# Editing a minibinder against a cupin domain protein

The target is a cupin type-2 domain-containing protein, from a family known for its barrel of beta strands. The binding site spans several strands and their neighboring loops.

Target sequence, which may be one domain of the full protein: MYTRKLIAAVALAGLSLTAVSHNLFAEEPAATRETITPAFAEAIANVPGKKMTALIVEYAPGGKSPAHRHGQAFVVGYVLSGAIRSQVNNGEEKVFHAGEHWTENPGVHHTESENASATEPAKLLAIFVADSKDKQLVTFDSQ

Starting binder, a helical design of 71 residues: QLSIREKFLKMEKAFENNPGAKEDFKRMLSKYGVKTAEEAEEKAKTNPSFKRTVKVRYAMMKADPDLYAAQ

In silico complex, binder last:
């Protein structure tokens, strides 16, 4: 329970000390704390040439993904915990809770994907069905 | 936990003996004007789509190691 001695530095150089205080407490914004981890990849035994790949996406409170497309993949978003706000092709924005899902047909534009909570984390399972050799399950709006 | 630079380097190393994966990785990077790990780290600071592409590609490599195994 010891306070830092930033006060003395502030007294000597106002603008510089404000910048130093800012730098001392800089944290990565919540929107950049999206964690993407592997889940599985499996050939679909009764659909030759297709593979099911799954990733886990975890959002810190307020976290979001940039707008993106899934190319030729069919996608299921299944909420594992928390609540996810999702919008496809500028359609109706919806919030999905744990146990709920949405789908994305090949070629659609996933215009919004984000944690619906400012205070709790959220986690989803993203399942992709695509050609077995597809290395581009997600593409993003170009700059 | 890994930085974009670290993910880049791990993918580059993993693909060194898989010409198809190596070429696909270079093609993706060229769409963003990136050639080196340092450039990737800098690009990710200003281009969220690039940052997420690297994160997704790294996760895919880990989920589907056979797709990227040495050829």
């Amino acid at each position: 329970m010891y306070t830092r001695k930033l006060i003395a530095a502030v007294a000597l150089a106002g603008l510089s000390l404000t910048a130093v205080s800012h730098n001392l407490f800089a944290e990565e914004p919540a929107a950049t704390r999206e964690t993407i981890t592997p889940a599985f990849a499996e050939a679909i035994a009764n659909v030759p040439g297709k593979k099911m790949t799954a990733l886990i996406v975890e959002y810190a409170p307020g976290g979001k993904s940039p707008a993106h497309r899934h190319g030729q993949a069919f996608v299921v978003g299944y909420v594992l915990s928390g609540a996810i706000r999702s919008q496809v092709n500028n359609g109706e924005e919806k919030v999905f809770h744990a146990g709920e899902h949405w789908t994305e047909n090949p070629g659609v534009h996933h215009t919004e994907s984000e944690n619906a909570s400012a205070t709790e984390p959220a986690k989803l399972l993203a399942i992709f069905v695509a050609d077995s050799k597809d290395k581009q399950l997600v593409t993003f709006d170009s700059q | 936990q890994l930085s974009i630079r670290e993910k880049f380097l791990k993918m580059e190393k993993a693909f060194e003996n898989n010409p198809g994966a190596k070429e696909d990785f270079k093609r993706m990077l060229s769409k963003y004007g990136v050639k080196t790990a340092e450039e990737a780290e800098e690009k990710a600071k200003t281009n969220p789509s690039f940052k997420r592409t690297v994160k997704v590609r790294y996760a895919m490599m880990k989920a589907d190691p056979d797709l990227y195994a040495a050829q």

The binder's fourth helix lies across the site, meeting target E34, I36 and P38 on a strand and P66, L137, V138 and F140 in loops. The binder's tail reaches target K51, K133 and K135.

All the structures and outcomes here are a model's predictions, plausible but untested by experiment. Each design makes one edit to the running best, which at first is the starting binder.

## 1. K to L at position 31

Changing K to L at position 31, in helix 2, leaves predicted affinity about the same. Neither side chain keeps a steady contact with the target, so the added hydrophobic surface has no obvious partner. The starting binder remains the running best.

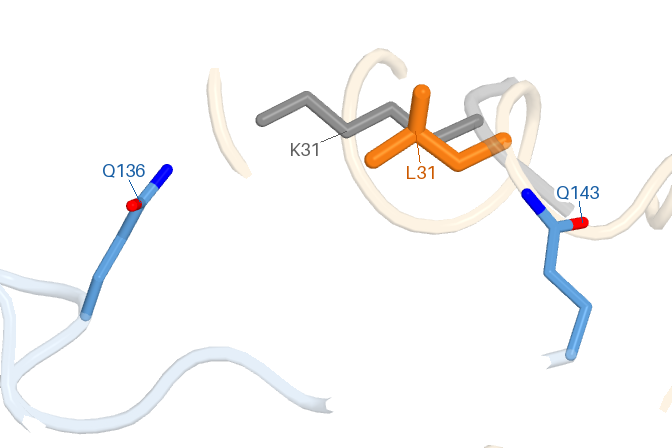
K to L at position 31, with the old side chain in gray, the new one in orange, and target Q136 and Q143 in blue. In every panel, a dashed line is a polar contact in that particular model; the text goes by what most predictions agree on, which may be fewer bonds.

## 2. R to Y at position 57

Predicted affinity holds level with R to Y at position 57, in helix 4. The arginine only grazes target K135 and Q136, while the tyrosine rests against target L137. Binder V56 gains target F140 and binder M60 gains target T53 and F128, but binder S49 loses F140. The extra packing brings no clear benefit, and the edit is dropped.

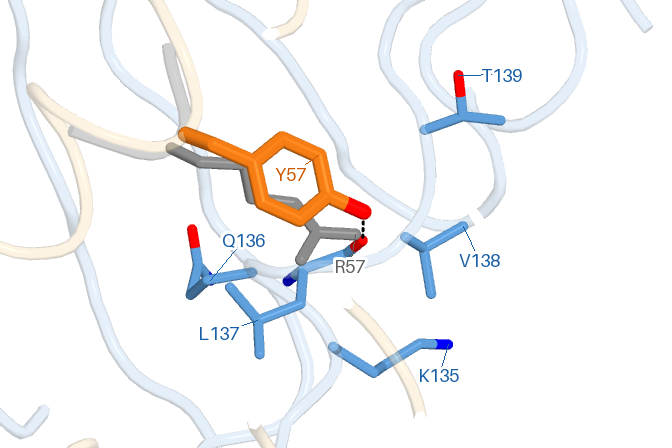
R to Y at position 57, with target K135, Q136 and L137.

## 3. P to V at position 48

With P to V at position 48, early in helix 4, predicted affinity rises. Proline hardly reaches target P66, whereas valine sits against its ring. Target F140 also trades partners, leaving binder S49 and T53 for V56. A better nonpolar fit at these loops probably explains the gain, and this design becomes the running best.

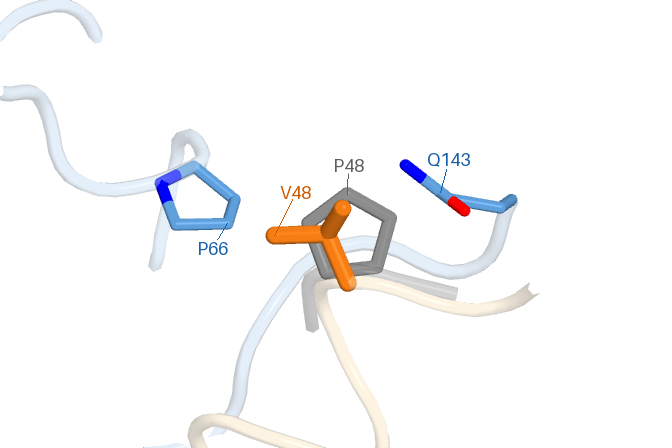
P to V at position 48, with target P66 and Q143.

## 4. V to T at position 56

Predicted affinity falls sharply after V to T at position 56, in helix 4. Valine lies against target V138 and F140, while the threonine variant cannot be placed reliably on the target, so its contacts are unknown. The two side chains are similar in shape, which suggests that a hydroxyl is costly in this greasy patch. Valine stays.

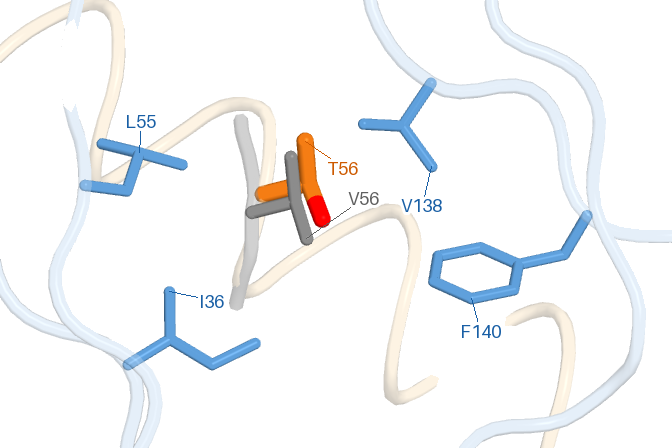
V to T at position 56, overlaid on the earlier design's pose, with target I36, L55, V138 and F140.

## 5. A to Y at position 21

The edit is A to Y at position 21, in helix 2, and predicted affinity falls. Both residues contact target K135, but other contacts shift. Binder R52 and A63 gain hydrogen bonds to the target backbone, while binder D64 loses its packing against target A41 and K51, and binder L67 leaves target K133. The bulky ring may displace the tail, and alanine is kept.

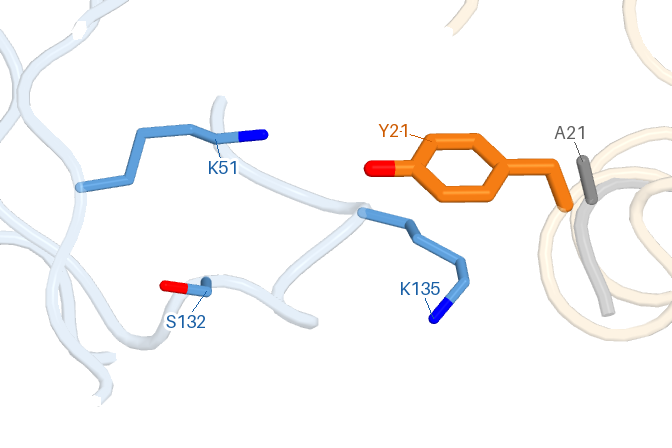
A to Y at position 21, with target K51, S132 and K135.

## 6. M to L at position 60

Going from M to L at position 60, in helix 4, makes predicted affinity rise. Both side chains nestle against target L55 and L137, and binder A21 and D24 stop packing against target K135, so the contacts alone do not explain the gain. Leucine, branched and less flexible, may give up less freedom on binding. It joins V48 in the running best.

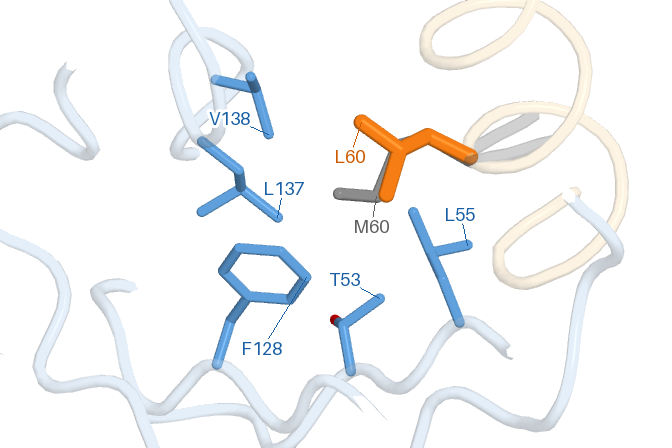
M to L at position 60, with target T53, L55, F128, L137 and V138.

## 7. K to H at position 51

Little happens to predicted affinity with K to H at position 51, in the binder's helix 4. In the running best the lysine just brushes target E28, and histidine leans on target T32 instead. One peripheral contact seems as good as the other, so lysine remains.

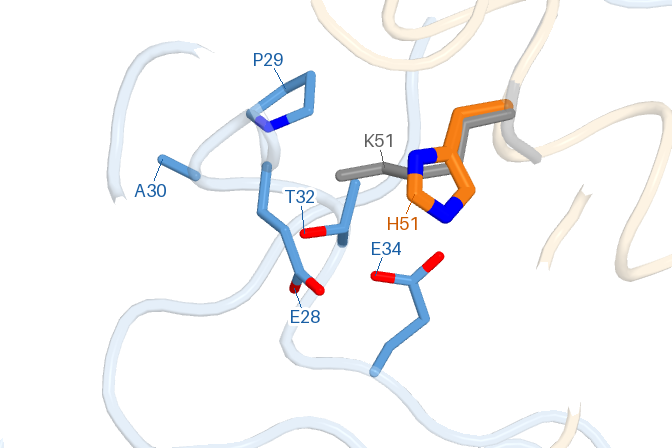
K to H at position 51, with target E28, T32 and E34.

## 8. D to A at position 24

Predicted affinity falls with D to A at position 24, in helix 2. Aspartate forms a hydrogen bond with target Q136, whereas alanine only skims that residue and target K135. The lost bond is the likely cost, even though binder A21 regains contact with K135. The running best keeps its aspartate.

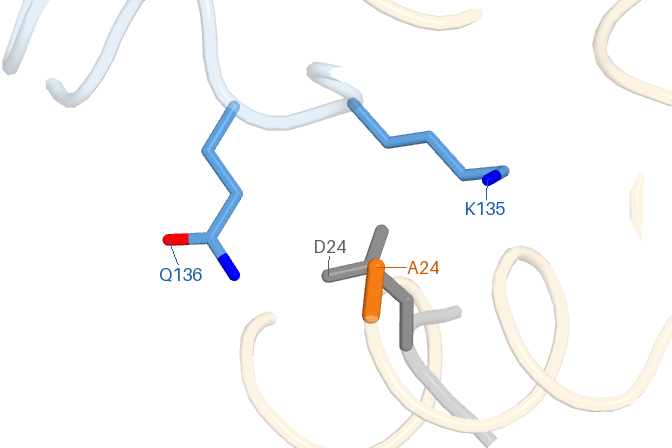
D to A at position 24, with target K135 and Q136.

## 9. R to G at position 57

After R to G at position 57, predicted affinity falls steeply. Glycine gives up only faint contacts with target K135 and Q136, but binder D24 also loses its hydrogen bond to Q136, and binder V48 leaves target P66. Since tyrosine is tolerated here, the likely problem is glycine loosening helix 4, more than the missing charge. The edit is discarded.

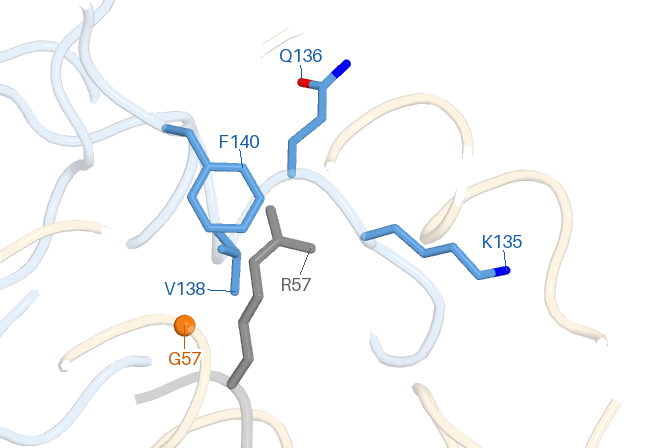
R to G at position 57, with target K135, Q136, V138 and F140.

## 10. G to D at position 20

Swapping G to D at position 20, in helix 2, leaves predicted affinity essentially unchanged. Glycine has no lasting target contact, and aspartate comes just within reach of target K135. The opposite charges form no salt bridge, which may be why nothing is gained. Glycine stays.

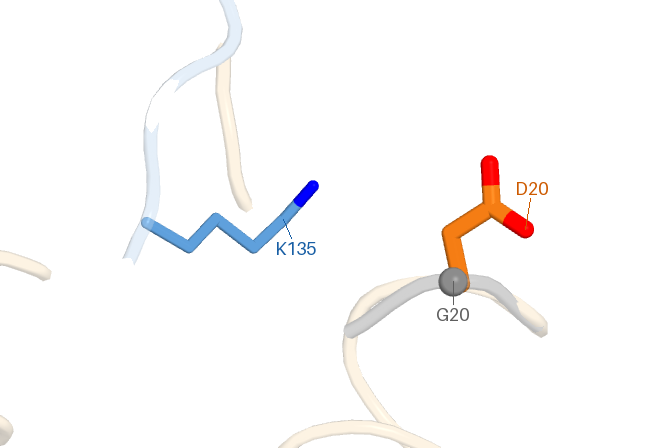
G to D at position 20, with target K135.

## 11. A to G at position 59

Predicted affinity falls a long way with A to G at position 59, in helix 4. Alanine fits against target I36 and T37, while glycine merely grazes target P38 and L55. Removing the methyl group probably leaves a gap and weakens the helix. New contacts elsewhere with target K135 and F140 do not compensate, and alanine is retained.

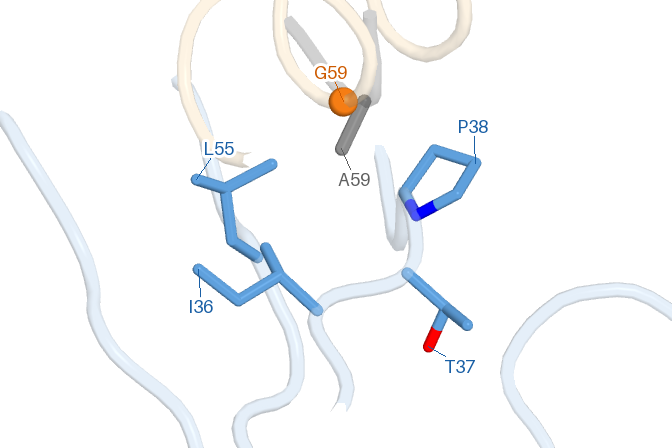
A to G at position 59, with target I36, T37, P38 and L55.

## 12. K to M at position 7

With K to M at position 7, in helix 1, predicted affinity barely moves. Neither residue makes a persistent target contact, as expected this far from the interface. The running best is unchanged.

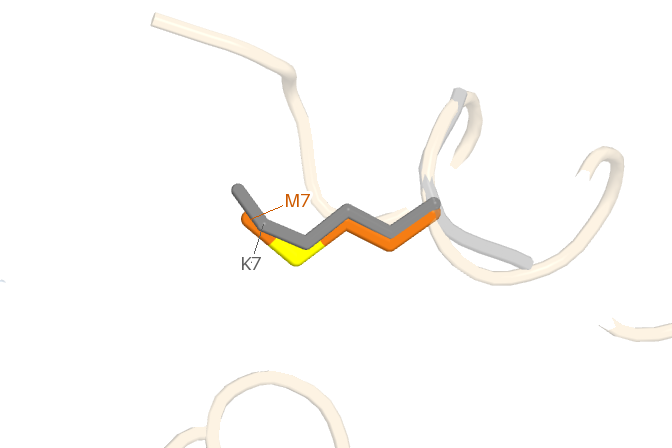
K to M at position 7, with no target residue close enough to draw.

## 13. A to M at position 63

Changing A to M at position 63, at the end of helix 4, brings a large fall in predicted affinity. Alanine touches target P38, and methionine also reaches target F40, A41, T53, A54 and L55. However, binder A59 loses target I36 and T37, and binder K62 loses P38, while binder K55 and V56 pick up I36. The longer side chain seems to lever the helix out of its close fit, so alanine stays.

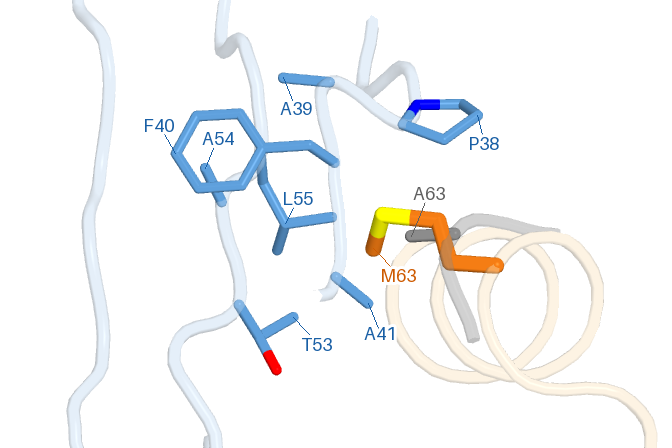
A to M at position 63, with target P38, F40, A41, T53, A54 and L55.

## 14. K to R at position 51

Predicted affinity is about the same after K to R at position 51 of the binder. Arginine turns a glancing contact with target E28 into a salt bridge, and binder V56 gains target I36. A bridge to a loop at the interface's edge may be worth little when water competes for both charges. The edit is not carried forward.

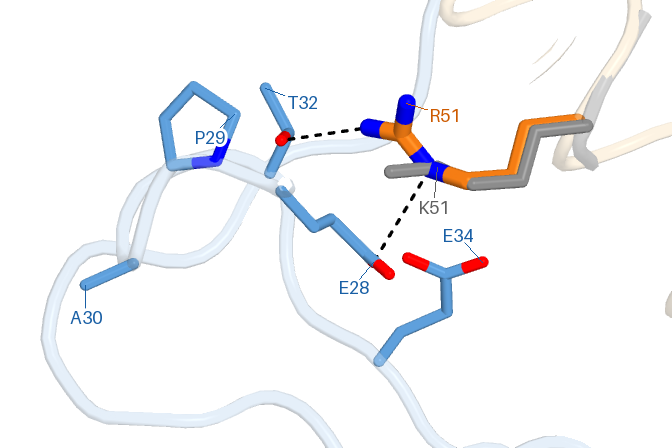
K to R at position 51, with target E28, T32 and E34.

## 15. D to N at position 64

In the loop after helix 4, D to N at position 64 makes predicted affinity fall. Both residues sit against target A41 and K51, but the salt bridge to that lysine becomes a hydrogen bond from a neutral amide. With shape nearly preserved, the charge appears to be what matters. Aspartate is kept.

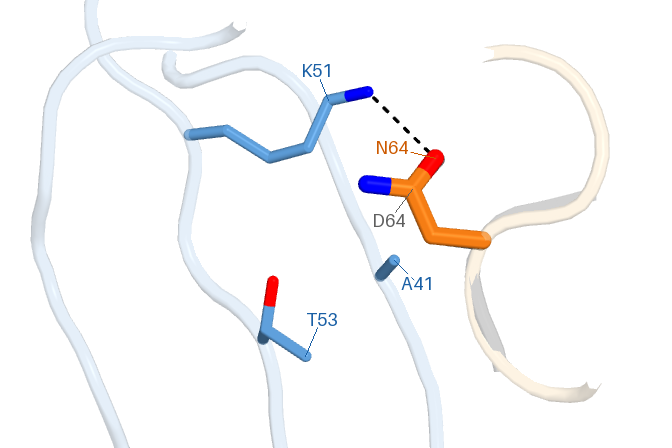
D to N at position 64, with target A41, K51 and T53.

## 16. Y to I at position 32

Predicted affinity falls with Y to I at position 32, in helix 2. Tyrosine scarcely meets target F140, while isoleucine presses against it. Among other shifts, F140 gains binder T53 and loses binder V56. Losing that valine contact may outweigh the additions, and tyrosine remains.

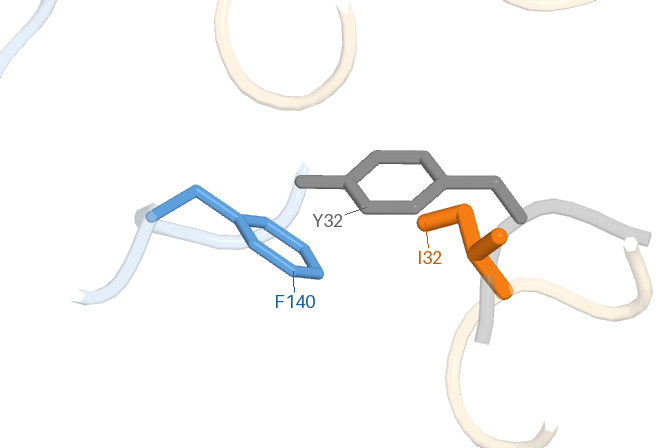
Y to I at position 32, with target F140.

## 17. K to E at position 55

Reversing a charge with K to E at position 55, in helix 4, leaves predicted affinity roughly level. Lysine makes a salt bridge with target E34 and a hydrogen bond to its backbone. Glutamate loses both and only brushes target E34 and I36, while binder V56 gains I36. The contacts do not readily explain why this costs so little. The running best keeps lysine.

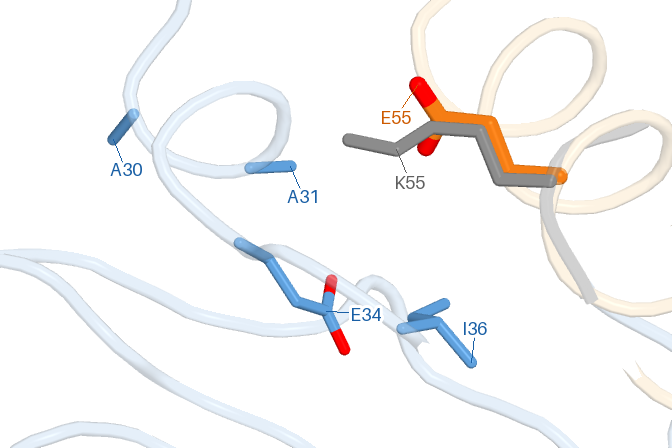
K to E at position 55, with target E34 and I36.

## The best design and what the target wants

The best design carries two edits, P to V at position 48 and M to L at position 60. Its predicted affinity is far above the starting binder's, and its interface is modelled with confidence.

Final sequence: QLSIREKFLKMEKAFENNPGAKEDFKRMLSKYGVKTAEEAEEKAKTNVSFKRTVKVRYALMKADPDLYAAQ

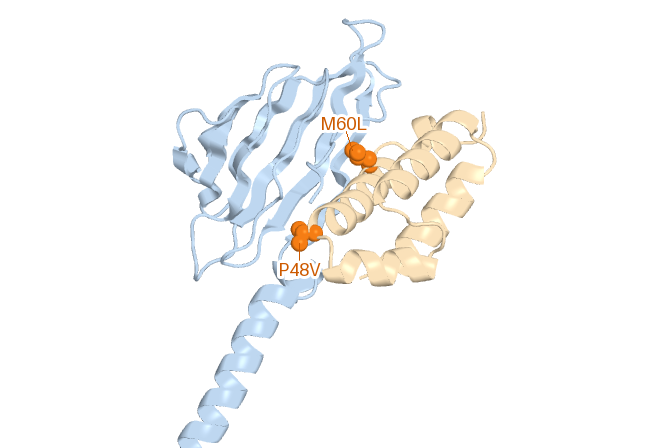
The final complex, with the target in pale blue, the binder in pale orange, and the side chains that differ from the start as orange spheres.

The predictions favor a firm helix 4 with a compact nonpolar face: valine at 48 against target P66, valine at 56 against target V138 and F140, and leucine at 60 against target L55 and L137. Where the helix passes close to target I36, T37 and P38, they favor alanine at 59 and 63. Binder R52 also spans much of the site, though no edit tests it.

Around that face, the favored polar residues are aspartate at 64, pairing with target K51, and aspartate at 24, hydrogen bonding to target Q136. Binder positions 7, 20, 31, 51 and 55 tolerate the edits tried without benefiting from them.

The predictions argue against glycine at 57 or 59, a polar group at 56, bulk at 21 or 63, and isoleucine in place of tyrosine at 32. On this surface, they favor side chains that fit closely while leaving their neighbors' key contacts in place.